Editing a nanobody against Bacteroidota TsaE

The starting design is a 116-residue nanobody that rests all three of its CDR loops on a patch of strands and loops in TsaE, a tRNA threonylcarbamoyladenosine biosynthesis protein from Bacteroidota.

Target sequence: MPRQAYICHEESGLLSVAKNILNTCNSVRIFALYGDLGAGKTTLVKDFCKALGVAEPVSSPTFSLINEYAFPGGWVYHFDFYRIKREEEAYDIGVDEYFDSDHYSFIEWPERIPSLLPPEAAEIHLTVLPDDSRRIELIY

Starting design: EVQLVESGGGLVQAGGSLRLSCAASGSISSNNIMGWYRQAPGKQRVVVASITSSGNTYYSNSVKGRFTISRDNAKNTVYLQMNSLKPEDTAVYYCWLNQPRSPDYWGQGTQVTVSS

Backbone model:
Amino acid sequence: MPRQAYICHEESGLLSVAKNILNTCNSVRIFALYGDLGAGKTTLVKDFCKALGVAEPVSSPTFSLINEYAFPGGWVYHFDFYRIKREEEAYDIGVDEYFDSDHYSFIEWPERIPSLLPPEAAEIHLTVLPDDSRRIELIY
Amino acid sequence: EVQLVESGGGLVQAGGSLRLSCAASGSISSNNIMGWYRQAPGKQRVVVASITSSGNTYYSNSVKGRFTISRDNAKNTVYLQMNSLKPEDTAVYYCWLNQPRSPDYWGQGTQVTVSS
Repeated sequence: MPRQAYICHEESGLLSVAKNILNTCNSVRIFALYGDLGAGKTTLVKDFCKALGVAEPVSSPTFSLINEYAFPGGWVYHFDFYRIKREEEAYDIGVDEYFDSDHYSFIEWPERIPSLLPPEAAEIHLTVLPDDSRRIELIY
Repeated sequence: EVQLVESGGGLVQAGGSLRLSCAASGSISSNNIMGWYRQAPGKQRVVVASITSSGNTYYSNSVKGRFTISRDNAKNTVYLQMNSLKPEDTAVYYCWLNQPRSPDYWGQGTQVTVSS
């Protein structure tokens, strides 16, 4: 599986990383984001949305498990599974319909839905380094 | 279910202007994308312009600077102001609506013919 890594010293660099990932993975629509709480997953999703042309503010979907954002080219679906207790909760909101839609999905806490995650999903791993920079690893 | 009704097509001389309208009715989400596609004889249907509920727009390169898309969210209506029309703009223009977890909806189409 191809791998690519980025080191980002400032939050302003995450937009460039997001653009590079989208260009590298131009046929990929589903992105699974792995990382500890506070690693920058939601910030990176905001930058993916900005790169795709989403104009409205983007935030983590605290209560609904999913936020849906329009841009002129289609939809971005932003999932956050941090709070679910059982995988069936994701199944019940119909995640398979979103994943099959050919629109973008960015999934925080994908380890909470291991059997529902499509095999074609690209993985993005965020690690906080000792100097408070971020290592972002793309596996696709 | 959503229904789309286009109006404003017709015959116009090159360099002229037309304004297309499309009113949407039915089960319409407040968060949607509306737009216009066109299909010339023997060609594939291609995007002309689109606009989100928040007013974010896209234009194909062939119409950028000449066409303006706009919408009235209270009326669920999208407009296409077409200026500096060229014979190459001759096509059937289709209104389009897309919303989350929903199929695309299409109007019946309105003919635009630009004579030289």

Numbering is sequential along each chain and follows no antibody scheme. In CDR1, N31 lies against target W75, and I33 against target A70, G74 and W75. In CDR2, S50, T52, N56 and Y58 gather around target P72. In CDR3, N98 hydrogen bonds to target W75, P100 rests on target E68 and W75, and R101 meets target Y98. All structures and effects described here come from comparing computed models of the complex, and none is measured.

The first step, S54D, edits a CDR2 serine that grazes target E56. It is predicted to impair binding, so the starting design remains the current lead. The variant has no reliable placement on the target, possibly because the new carboxylate repels that glutamate.

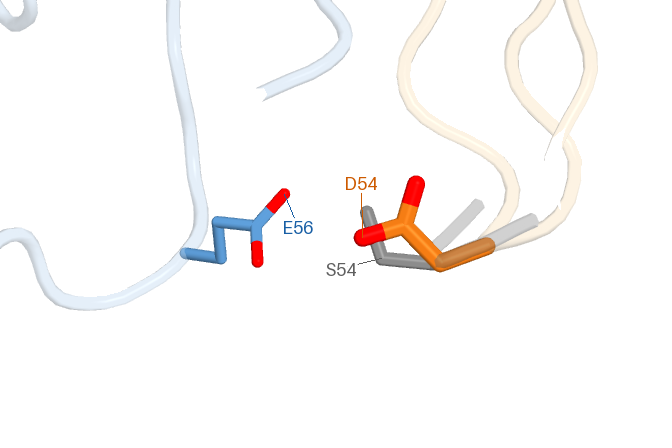
S54D beside target E56, with the old side chain in gray, the new one in orange and the target in blue. Only one of the repeated predictions is pictured each time, with dashes for its possible hydrogen bonds; the text goes by what most predictions agree on, which may be fewer bonds.

N98G removes the CDR3 side chain at the position that hydrogen bonds to target W75. The result is a predicted loss, and the edit is dropped. No convincing bound arrangement emerges; glycine may both give up a polar contact and loosen the loop.

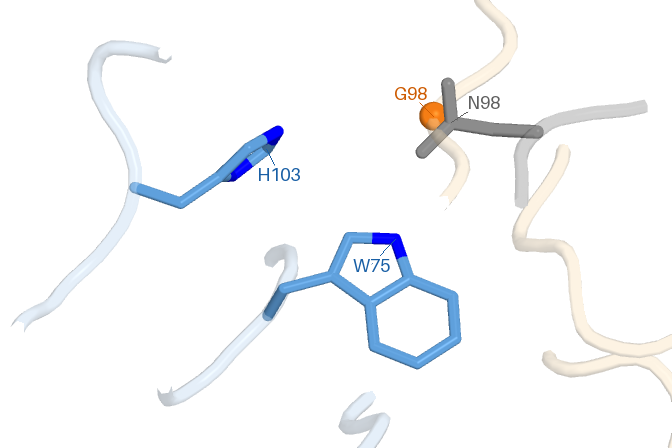
N98G with target W75 and H103.

T57M replaces a CDR2 threonine in marginal contact with target P72. Predicted affinity is essentially unchanged, and threonine stays. Methionine makes the same glancing contact, which suggests that its extra length finds nothing to fill.

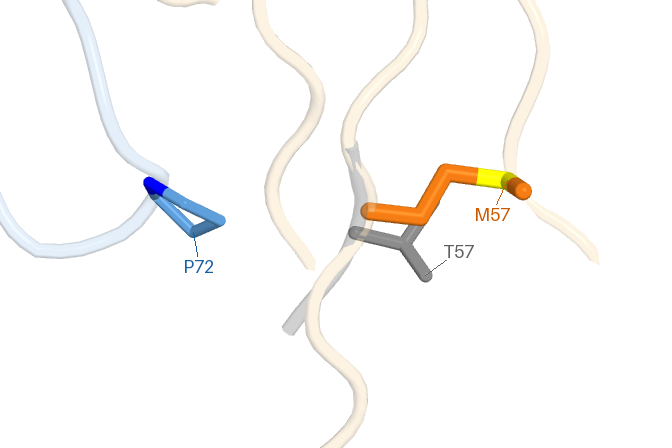
T57M near target P72.

I33E puts a charge in place of the isoleucine lying against target A70, G74 and W75. Predicted affinity decreases, and the edit is set aside. The complex becomes uncertain, probably because this largely nonpolar patch cannot repay the cost of stripping water from a carboxylate.

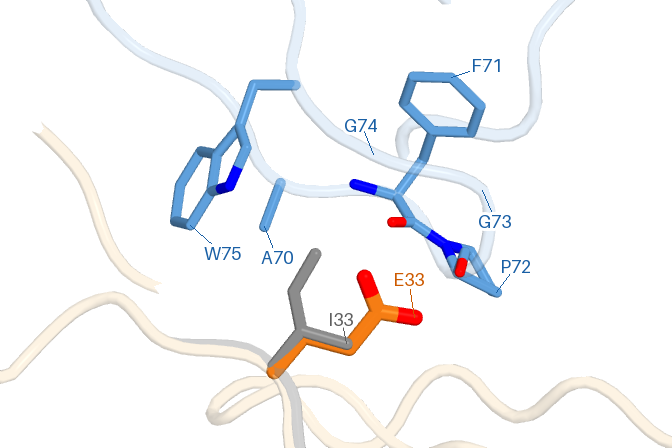
I33E laid onto the earlier design's pose, with target A70 through W75.

I33T exchanges the same isoleucine for a smaller, uncharged residue. This too is predicted to impair binding and is not kept. Again the nanobody cannot be placed with confidence. Threonine retains the branching of isoleucine, so the likely difficulty is its hydroxyl or its reduced nonpolar surface.

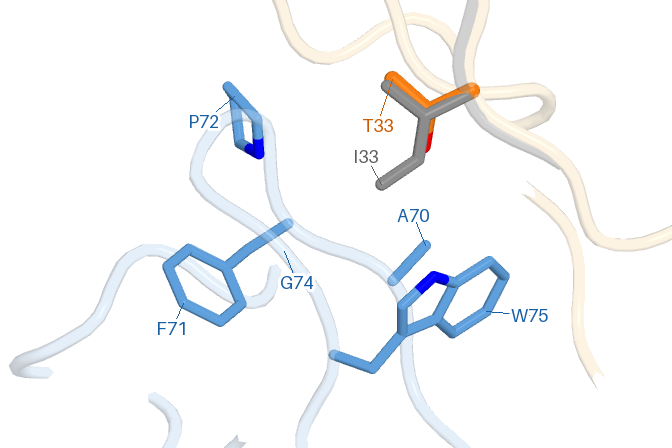
I33T laid onto the earlier design's pose, with target A70, F71, P72, G74 and W75.

N98S shortens the asparagine bonded to target W75. The step brings a predicted gain, and the variant becomes the current lead. Serine still hydrogen bonds to that tryptophan, so the contacts alone do not explain the gain. A compact polar side chain may fit more easily than asparagine without the flexibility of glycine.

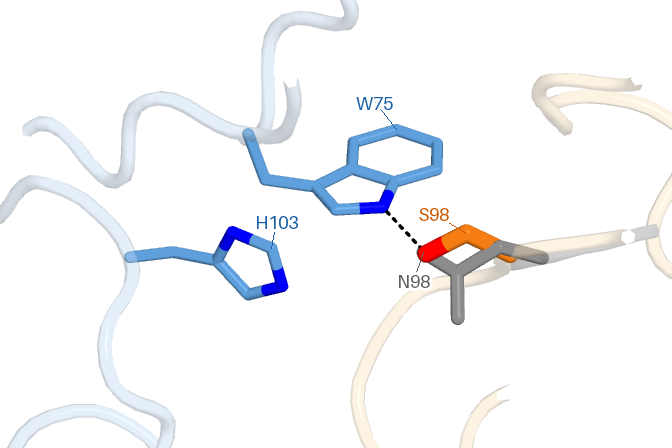
N98S with target W75 and H103.

S102T adds a methyl group to a CDR3 residue with no persistent target contact. The edit is predicted to be neutral, and the lead stands. Threonine likewise finds no lasting partner.

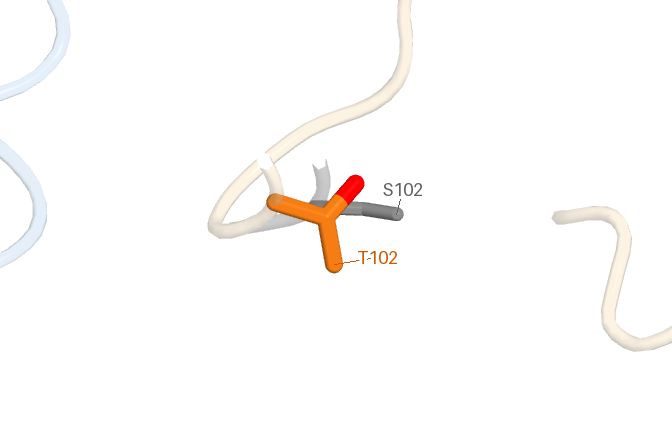
S102T, with no target residue close enough to be drawn.

S98D turns the serine bonded to target W75 into an acid. A large predicted loss follows, and serine is retained. The variant has no dependable bound model. Since aspartate is about the size of the tolerated asparagine, its charge is a likelier cause than its bulk.

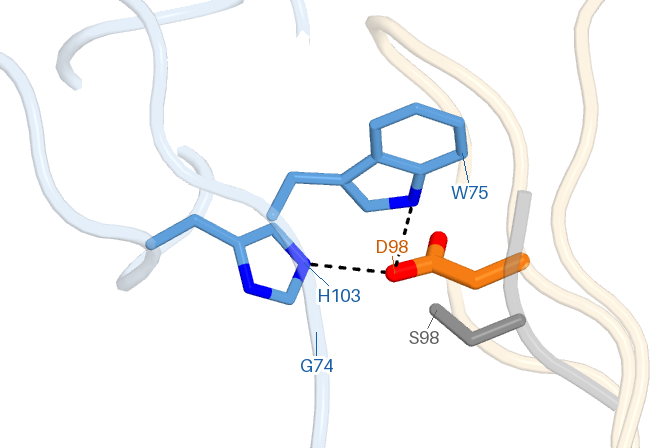
S98D with target G74, W75 and H103.

I33V trims one carbon from the isoleucine touching target A70, G74 and W75. It is predicted to improve binding and joins N98S in the current lead. Valine packs only against W75, but the surroundings adjust: binder W96 settles on target G73 and G74, and binder S98 gains a backbone hydrogen bond to target W75. Meanwhile binder T52 loses its packing on target A70 and P72, and binder N56 its bond to the backbone of target G53. A smaller residue may let CDR3 sit closer. Threonine has nearly the same shape, so its earlier loss points to a need for nonpolar character.

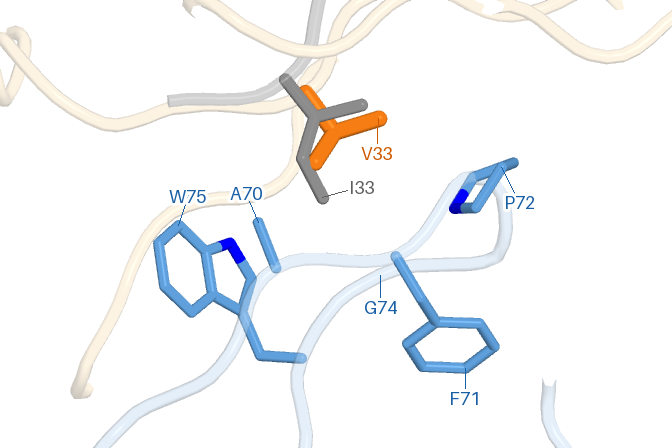
I33V with target A70, F71, P72, G74 and W75.

S98D/P100V edits both the serine, which now hydrogen bonds to target H103 as well as W75, and the proline resting on target E68 and W75. Predicted affinity decreases sharply, and neither edit is kept. No trustworthy pose is found. Aspartate alone caused a large loss earlier and could account for this one, leaving the effect of valine unknown.

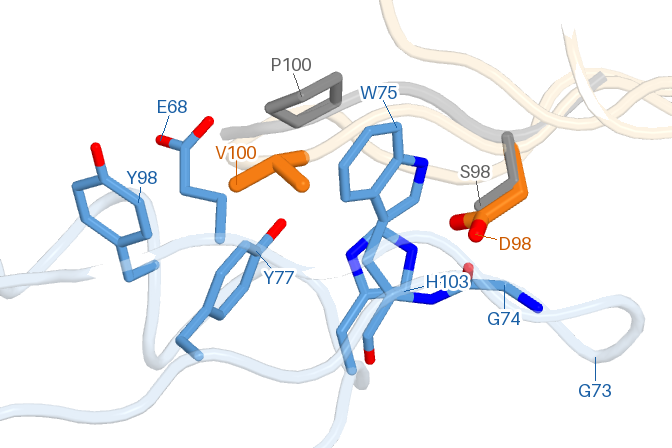
S98D/P100V laid onto the earlier design's pose, with target residues including E68, W75, Y77 and H103.

R101K/S102L alters neighbouring CDR3 residues. The arginine has a salt bridge with target E97, packing against target E97 and Y98, and a backbone hydrogen bond to target Y77; the serine now brushes target S101 and H103. The pair is predicted to impair binding and is discarded. Lysine preserves the arginine's contacts, leucine has no stable partner, and CDR2 even gains packing on target P72. These contacts do not explain the loss, and neither edit can be singled out.

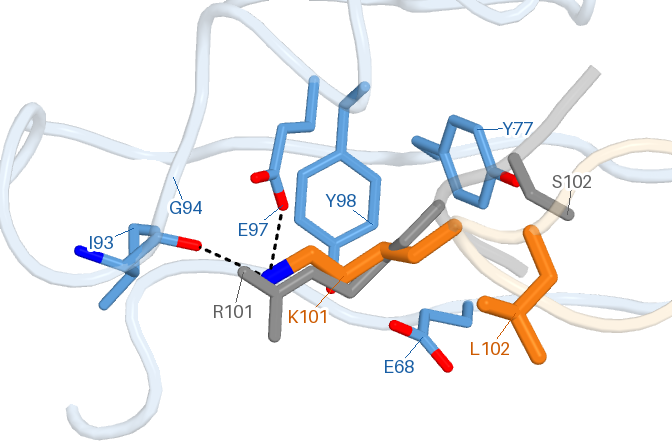
R101K/S102L with target residues including Y77, E97 and Y98.

P100M swaps the proline on target E68 and W75 for a flexible chain. Predicted affinity holds about level, so proline stays. Methionine covers the same residues, while binder T52 regains target P72. The proline ring therefore appears dispensable.

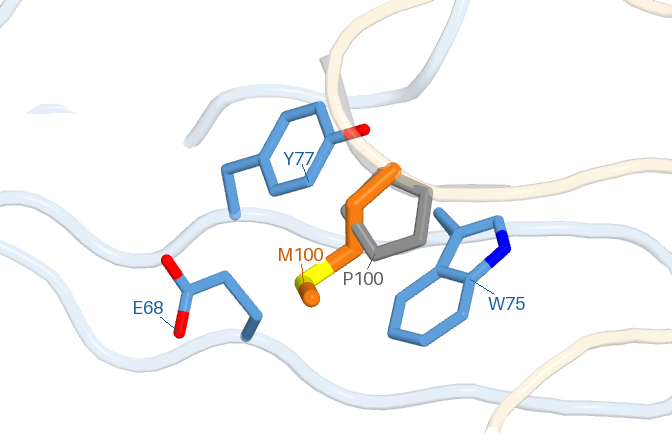
P100M with target E68, W75 and Y77.

T52V/D104N changes a CDR2 threonine that skims target A70 and a CDR3 aspartate hydrogen bonded to target H103. The predicted loss is large, and the lead is unchanged. Both contacts survive, so the cause is not evident. The threonine's hydroxyl or the aspartate's charge might support a loop shape, but this step cannot separate them.

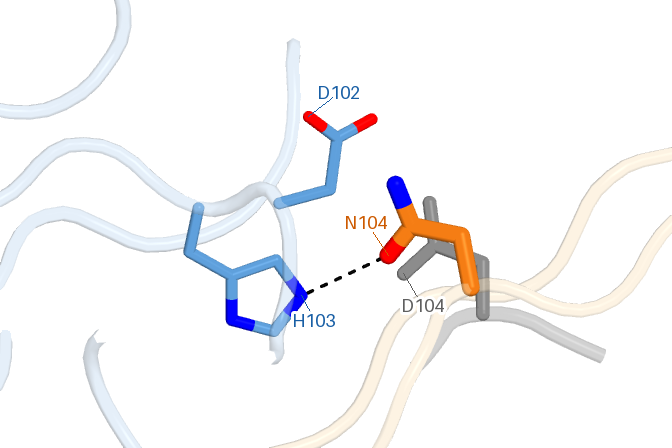
D104N with target D102 and H103.

N31R places a long, positive side chain where asparagine lies against target W75. Predicted affinity increases, and the edit is carried forward. Arginine keeps the tryptophan contact and adds a salt bridge with target E68, plausibly because it is long enough to reach the acidic edge of the site.

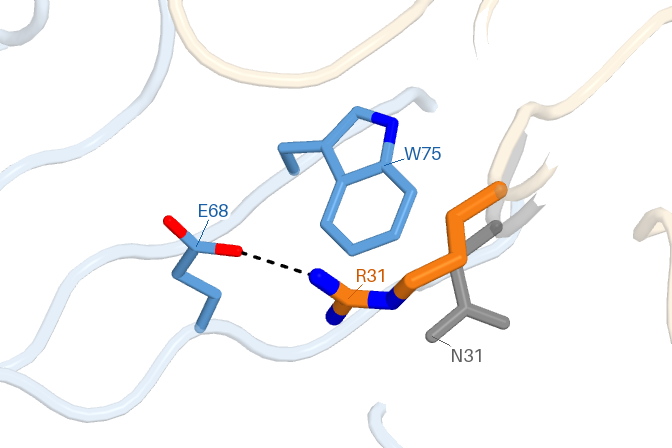
N31R with target E68 and W75.

Q99L/P103R replaces a glutamine in light contact with target W75, Y77 and H103 and a proline set against target S101. Together the edits are predicted to improve binding, and both enter the lead. Leucine remains peripheral, while arginine keeps the S101 contact and hydrogen bonds to the backbone of target D100. Elsewhere, binder R31 moves its salt bridge from target E68 to E56, binder V33 gains target F71 and P72, and binder R101 loses its packing on target E97. The new hydrogen bond may contribute, but the gain belongs to the pair.

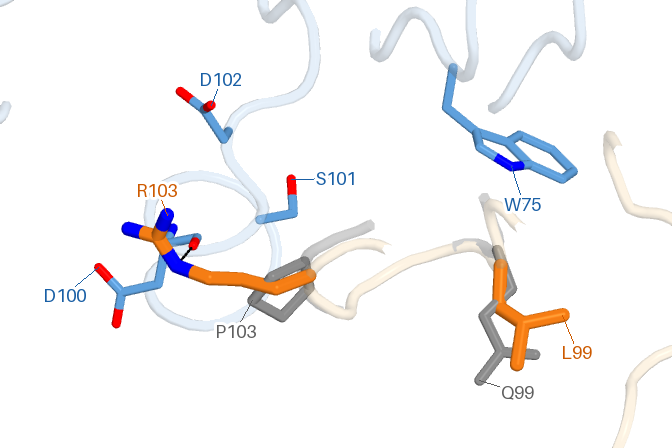
Q99L/P103R with target W75, D100, S101 and D102.

The best design overall is thus N31R/I33V/N98S/Q99L/P103R, which has a confidently modelled interface and a large predicted gain over the start.

Final design: EVQLVESGGGLVQAGGSLRLSCAASGSISSRNVMGWYRQAPGKQRVVVASITSSGNTYYSNSVKGRFTISRDNAKNTVYLQMNSLKPEDTAVYYCWLSLPRSRDYWGQGTQVTVSS

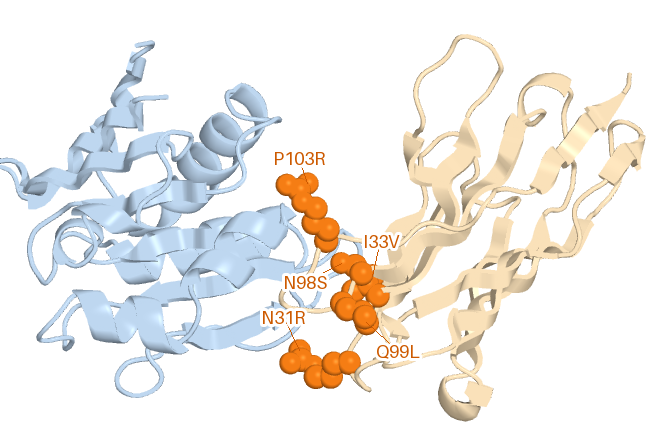
The whole final complex, with the target in pale blue, the binder in pale orange and the side chains that differ from the start as orange spheres.

The predictions favor a binder that wraps the target segment from F71 to W75. Binder S50, T52, N56 and Y58 surround target P72, binder W96 covers target G73 and G74, and binder R31, S98 and P100 engage target W75. At the centre, binder position 33 does best with a small nonpolar side chain and position 98 with a small, neutral, polar one, while position 100 accepts proline or methionine. Around the acidic rim, the favored design has arginines at 31, 101 and 103, reaching target E56, E68 and the backbone of D100 respectively, and it keeps D104 bonded to target H103.

The predictions disfavor acids at binder positions 33, 54 and 98, threonine at 33, glycine at 98, and the pairs R101K/S102L and T52V/D104N. Added bulk at the fringe, as in T57M or S102T, brings no predicted benefit.